The site on TsaE, a tRNA threonylcarbamoyladenosine biosynthesis protein from the Parcubacteria group, posed a mixed chemical problem: exposed hydrophobic side chains and backbone lay among charges of both signs. A 72-residue helical minibinder had to cover this surface without stranding polar groups away from water.

Target sequence: MEEYILKNDKETKELGFLTAQNILNEGSIGKAVVIVLEGELGAGKTTFLQGFAKGLGIRERIQSPTFIIMNRFKIKDKCFKDYYHFDCYRLDSEKDMEIFNFKDLVLDFHNIICIEWGSNIYKALPSERIDILIKVTEEKKRKIIIKR

Starting binder: EDELEELLEMIRRLAARIARQAAYLRQNAGSGDSEERDDAAAQAEVAIINLKFLIKMLRREEERQRRERERQ

Backbone model:
């Protein structure tokens, strides 16, 4: 378990960048690398994800378009080929993930998968995952907890 | 609260996105960058999967509105 206290958006974005770079440097684990990102609205999730995407070499387009559940981005890396971003806000249960072939995506070691609102699909989440929690502290800083 | 209209508009947008990817694949059949063609096909597949979920949401919203009218 790793814990970070961050002063501003730049530090949050930088941590996102470094987190992605570490995943690329570690390489394949025989299945997809799954990240579950949690945090209240305004806690800095979008800022973290912008840095994360940049760390994967993705130039932009980390937007959560209304009503789009799954987005795919190509990665130029030796091991990983695709980054999938799921926004599960509109999902009612883990059964909805069957439409997205989520089990197959998790089995594919070429994938990095990030999930927002993972509580909506808790029972579909793989046990091997990276849990990232972003909190706003009393001093208006950000606390990021990374649990492997 | 016209959730149905929002869903129908998003369905139209995804359908247009799929059509553009199909047009790209036709226009570039047999040309240069096979990785770019593979990427276009994968993006079309993602759009199709999202569209399938939106249709499910549409059916749920139609049922919700039907039940609301039956409440009278």

All structures and outcomes here were computed by structure prediction, not measured.

The binder's second helix ran from the target's basic Arg72 and Lys74, across a hydrophobic patch around Ile69, Met70, Ile99 and Phe100, to the acidic Asp92 and Asp96. Its first helix lay against the target's Phe67 and Ile68. Each variant was compared with the parent, the best design up to that point.

## Variant 1: positions 35 and 53

Phenylalanine in place of Glu35, with leucine in place of Phe53, was predicted to bind more loosely than the parent. Both sat on the second helix. Phe35 still touched the target's Lys74 but could not form glutamate's salt bridge. Leu53 remained on the hydrophobic patch but no longer reached the target's Leu91. Either loss could have mattered.

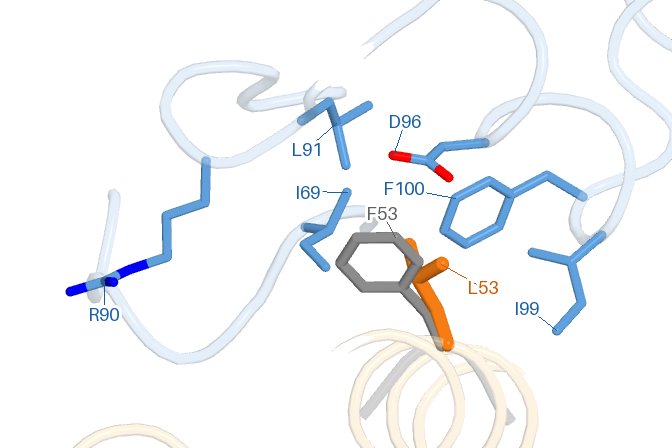
Leucine in place of Phe53 near the target's Ile69, Leu91 and Phe100, with the old side chain gray, the new one orange and target residues blue. Throughout, dashed lines are the polar contacts of just the one model drawn; some don't hold up in repeat predictions, and the text doesn't count them.

## Variant 2: positions 53 and 60

With glutamine in place of Phe53 and leucine in place of Arg60, the binder was expected to hold far less tightly. Of the ring's target partners, the polar Gln53 kept only Ile69 and Phe100. Leu60, being uncharged, gave up arginine's salt bridges to the target's Asp92 and Asp96.

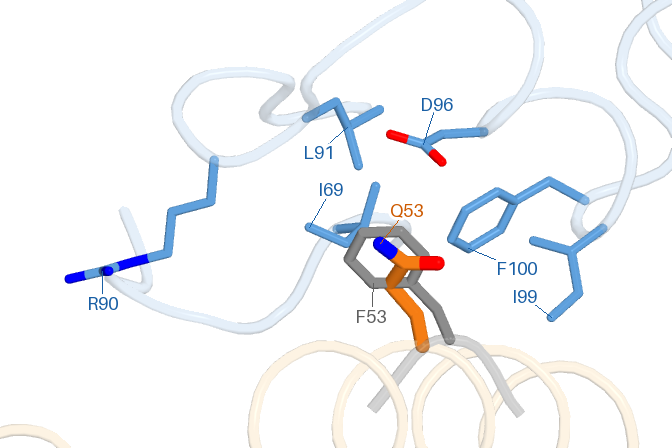
Glutamine in place of Phe53, with the target's Ile69, Leu91, Ile99 and Phe100.

## Variant 3: positions 35 and 43

There was reason to expect weaker binding from methionine in place of Glu35 and leucine in place of Gln43. The salt bridge to the target's Lys74 and the hydrogen bond to its Arg72 backbone disappeared, and neither hydrophobic replacement found a lasting partner. The binder's Asp39 also lost its bridge to Arg72.

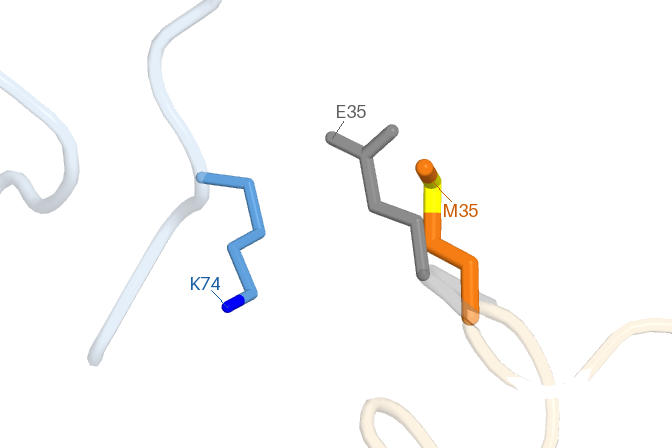
Methionine in place of Glu35, beside the target's Lys74.

## Variant 4: positions 50 and 52

With arginine in place of both Asn50 and Lys52, the target was predicted to be bound far worse. The complex could not be modelled reliably. In the parent, Lys52 only grazed the target's Ile99, while Asn50 hydrogen-bonded to the backbone of its Ile69 and Met70. Replacing that compact amide was the likelier cause, though this was not tested alone.

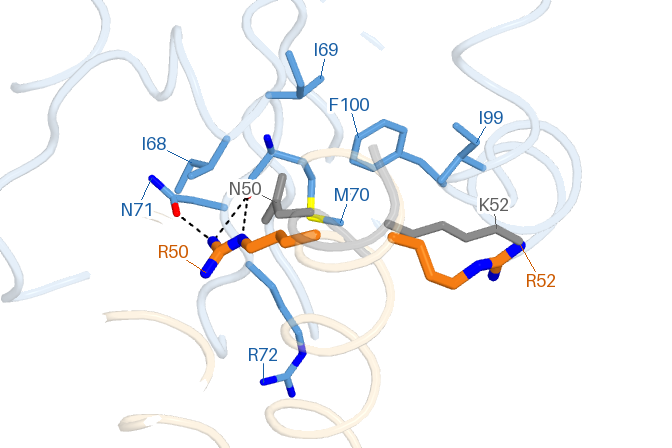
Arginine in place of Asn50 and Lys52, with the target's Ile68, Ile69, Met70 and Ile99.

## Variant 5: positions 35 and 39

Arginine in place of Glu35 and phenylalanine in place of Asp39 probably loosened binding, according to the prediction. The two acids had paired with the target's Lys74 and Arg72, respectively, and neither replacement made a stable contact. Removing negative charge and adding positive charge plausibly suited this basic strand poorly.

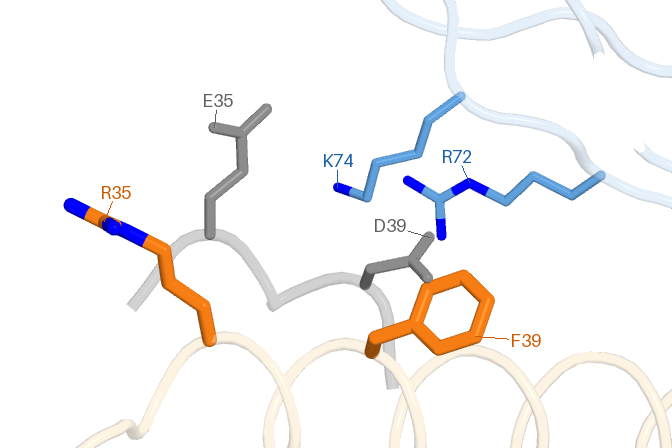
Phenylalanine in place of Asp39 and arginine in place of Glu35, with the target's Arg72 and Lys74.

## Variant 6: positions 43 and 49

Given aspartate in place of Gln43 and tryptophan in place of Ile49, the binder was expected to hold more tightly. Asp43 exchanged a hydrogen bond to the target's Arg72 backbone for a salt bridge with its side chain. Trp49 kept isoleucine's contacts with the target's Met70, Ile99 and Phe100, and its broad ring also reached Asn101. Charge pairing, wider coverage or both may have helped. This variant became the parent.

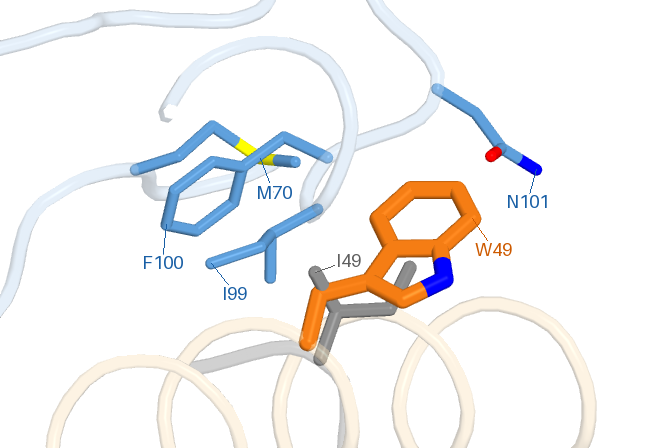
Tryptophan in place of Ile49, with the target's Met70, Ile99, Phe100 and Asn101.

## Variant 7: positions 14 and 15

Threonine in place of Leu14 and lysine in place of Ala15 gave reason to expect stronger binding. On the first helix, the smaller Thr14 only brushed the target's Ile68, where leucine had packed, and position 15 had no steady partner before or after. The contacts did not explain the gain. Both edits were carried forward into the new parent.

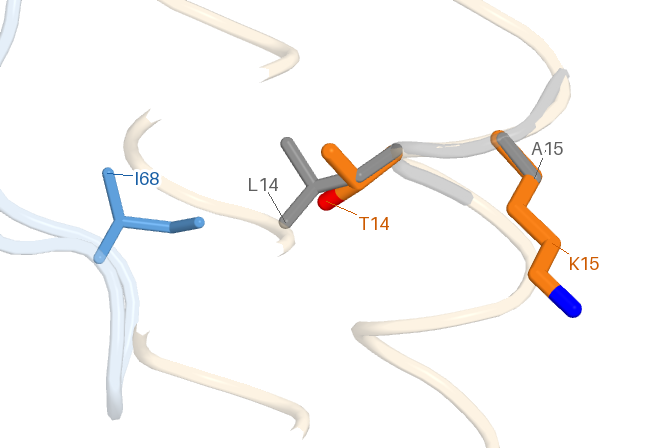
Threonine in place of Leu14 and lysine in place of Ala15, with the target's Ile68.

## Variant 8: positions 39 and 56

After tyrosine in place of Asp39 and asparagine in place of Lys56, the target was expected to be bound much less well. Tyr39 lost the salt bridge to the target's Arg72, as did the neighboring Asp43. The short, neutral Asn56 gave up lysine's bridge to the target's Asp96. The binder's Arg60 picked up that acid, apparently without making good the losses.

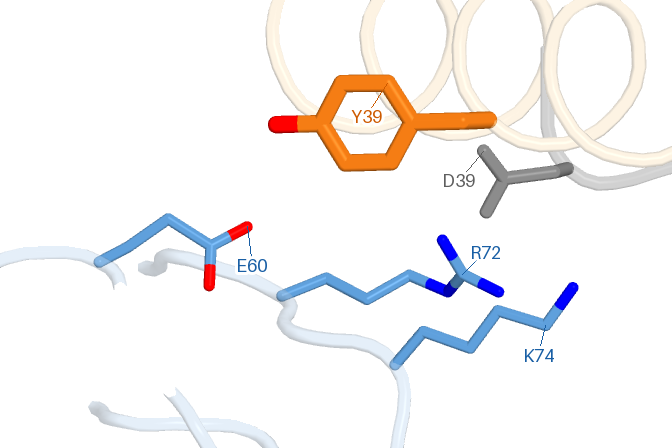
Tyrosine in place of Asp39, with the target's Glu60, Arg72 and Lys74.

## Variant 9: positions 53 and 54

Tryptophan in place of Phe53 and glutamine in place of Leu54 were predicted to leave binding about the same. The larger ring added the target's Phe67, Arg90 and Ile99 but left Asp96. Gln54 traded packing against Phe67 for a hydrogen bond to its backbone, while the binder's Met57 lost its contacts. Gains and losses may have cancelled, and the parent was kept.

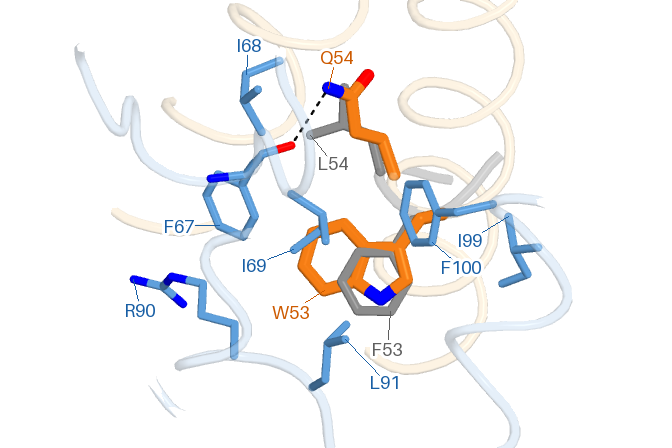
Tryptophan in place of Phe53 and glutamine in place of Leu54, with the target's Phe67, Ile69, Arg90 and Phe100.

## Variant 10: positions 6 and 53

With leucine in place of Glu6 and aspartate in place of Phe53, the binder was expected to hold far more weakly. No dependable binding arrangement emerged. Glu6 had rested on the target's Phe67. In the parent's arrangement, Asp53 would have put a charge on the hydrophobic patch and near the target's like-charged Asp96, a plausible penalty.

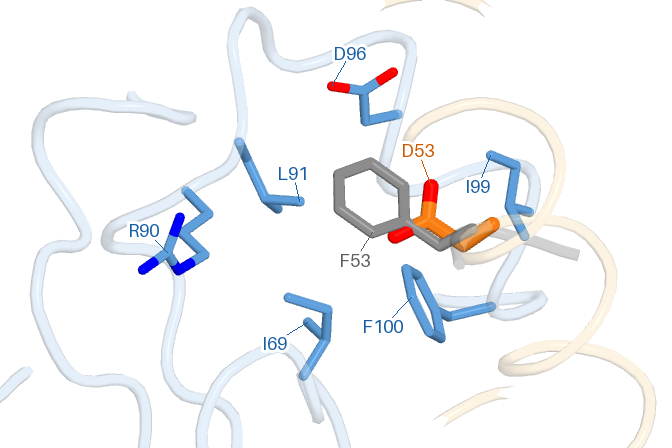
Aspartate in place of Phe53, laid onto the parent's pose, with the target's Ile69, Leu91, Asp96 and Phe100.

## Variant 11: positions 53 and 57

There was reason to expect neither stronger nor weaker binding from tryptophan in place of Phe53 and lysine in place of Met57. Trp53 again spread widely, now hydrogen-bonding to the target's Asp96. Lys57 kept methionine's contact with the target's Phe67, bonded to its Arg90 backbone and paired with Asp92. These new polar bonds may only have repaid the cost of shedding water. The parent stayed.

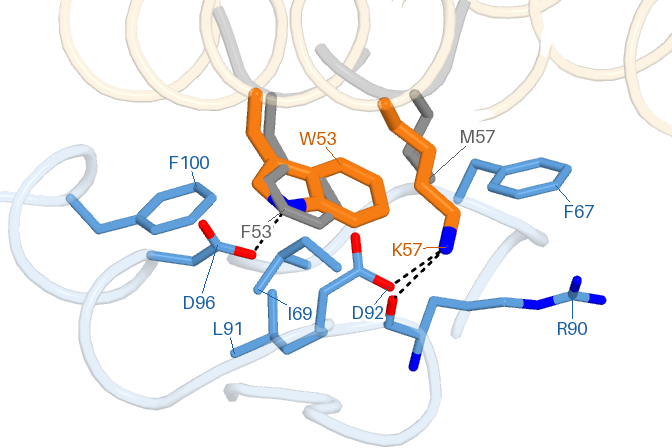
Tryptophan in place of Phe53 and lysine in place of Met57, with the target's Phe67, Arg90, Asp92 and Asp96.

## Variant 12: positions 39 and 46

With tyrosine in place of Asp39 and glutamine in place of Val46, the target was predicted to be held far worse. The binder's placement was too uncertain to read new contacts. The edits removed an acid paired with the target's Arg72 and put a longer, polar side chain where valine had nestled against Met70 and Arg72.

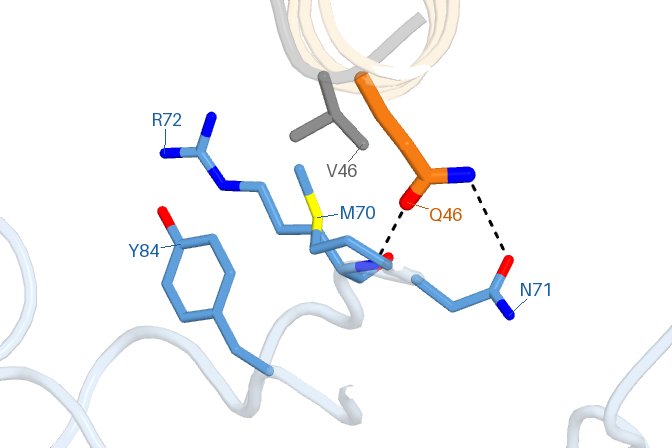
Glutamine in place of Val46, with the target's Met70, Asn71, Arg72 and Tyr84.

## Variant 13: positions 10 and 50

Lysine in place of Met10 and tryptophan in place of Asn50 were predicted to loosen binding greatly. Again, no reliable complex was obtained. Lysine brought a charge to where methionine had covered the target's Ile68. Tryptophan, like arginine earlier, was probably too bulky to reproduce Asn50's bonds to the target backbone.

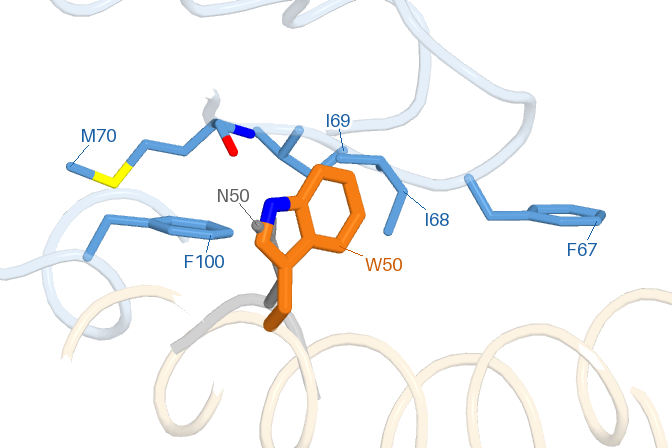
Tryptophan in place of Asn50, laid onto the parent's pose, with the target's Ile68, Ile69 and Met70.

## Variant 14: positions 7 and 10

Carrying alanine in place of Leu7 and phenylalanine in place of Met10, the binder was expected to hold much less tightly. Ala7 still touched the target's Phe67, and Phe10 kept Ile68 while adding Phe67. These local contacts did not account for the drop, although farther away the binder's Asp43 lost its bridge to the target's Arg72.

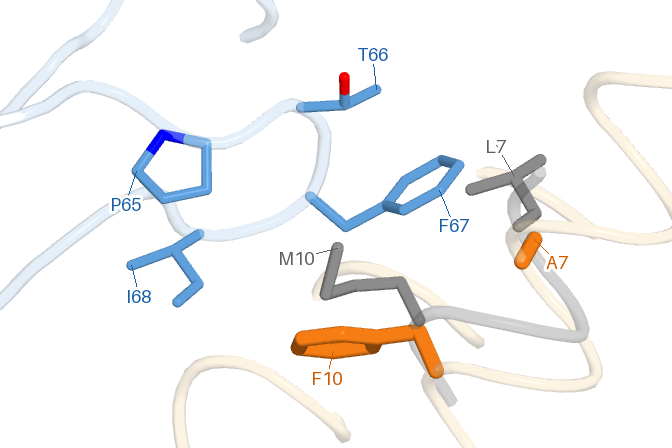
Phenylalanine in place of Met10 and alanine in place of Leu7, with the target's Phe67 and Ile68.

## Variant 15: positions 39 and 53

Glutamate in place of Asp39 and valine in place of Phe53 gave reason to expect much weaker binding. Glu39 kept the bridge to the target's Arg72 and added one to Lys74. Suspicion therefore fell on the small Val53, which no longer reached the target's Leu91 or Asp96. The binder's Trp49 also slipped off the target's Ile99 and Asn101.

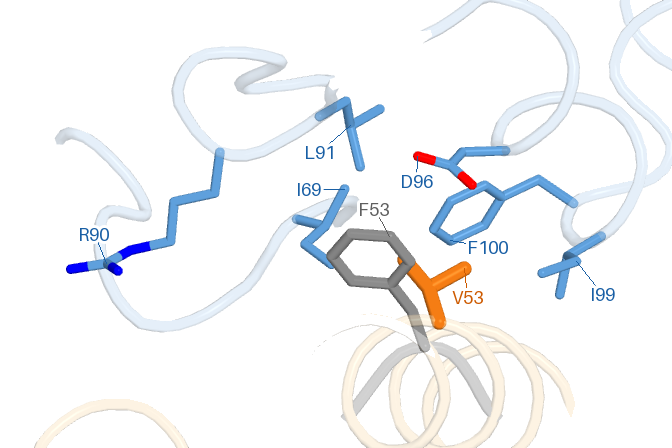
Valine in place of Phe53, with the target's Ile69, Leu91, Ile99 and Phe100.

## Variant 16: positions 54 and 56

Following proline in place of Leu54 and arginine in place of Lys56, the target was expected to be bound far worse. Arg56 preserved the salt bridge to the target's Asp96, but Pro54 lost leucine's contact with Phe67. Proline lacks the backbone NH that a helix needs and may have distorted this one, since the binder's Trp49, Phe53 and Met57 each lost a contact too.

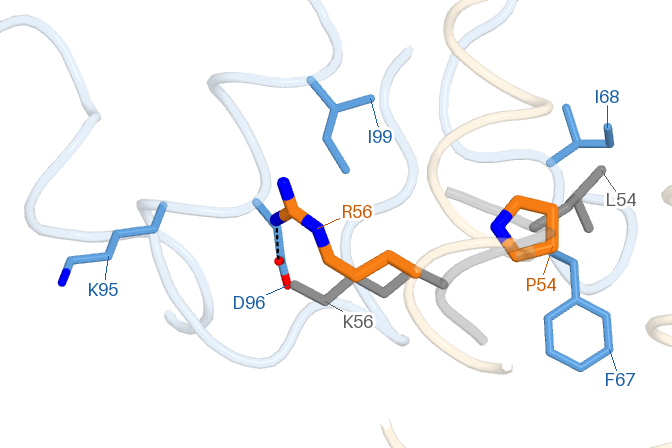
Arginine in place of Lys56 and proline in place of Leu54, with the target's Phe67, Asp96 and Ile99.

## What the predictions favored

The best design was variant 7, which carried Thr14, Lys15, Asp43 and Trp49. Its interface was modelled with confidence, and it was predicted to bind better than the starting binder.

Final binder: EDELEELLEMIRRTKARIARQAAYLRQNAGSGDSEERDDAAADAEVAIWNLKFLIKMLRREEERQRRERERQ

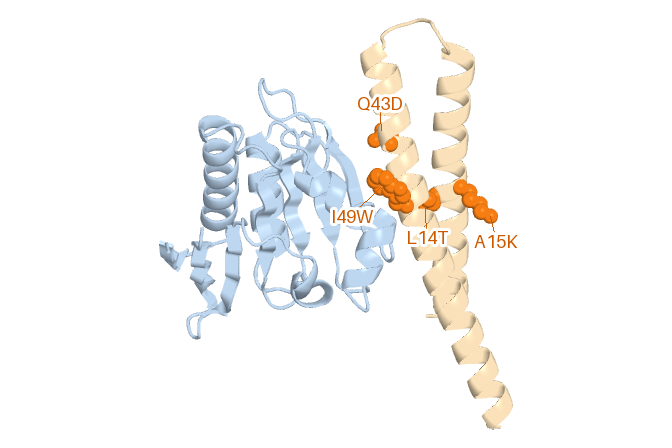
The whole final complex, with the target pale blue, the binder pale orange and side chains that differ from the start as orange spheres.

Because edits came in pairs, preferences at single positions remained inferences. The predictions favored a second helix that matched each zone of the site: acids at 35, 39 and 43 facing the target's Arg72 and Lys74, and bases at 56 and 60 facing its Asp96 and Asp92. Between them, they favored a compact hydrophobic residue at 46, tryptophan at 49 and a large aromatic at 53 over the hydrophobic patch, with asparagine at 50 bonding to the target backbone. The binder's Leu7, Met10, Leu54 and Met57 covered the target's Phe67 and Ile68, though polar replacements at 54 and 57 were tolerated alongside Trp53.

The predictions argued against removing the flanking charges, putting bulk at 50, making 53 smaller or polar, and placing proline inside the second helix. Extra contacts alone did not ensure tighter predicted binding.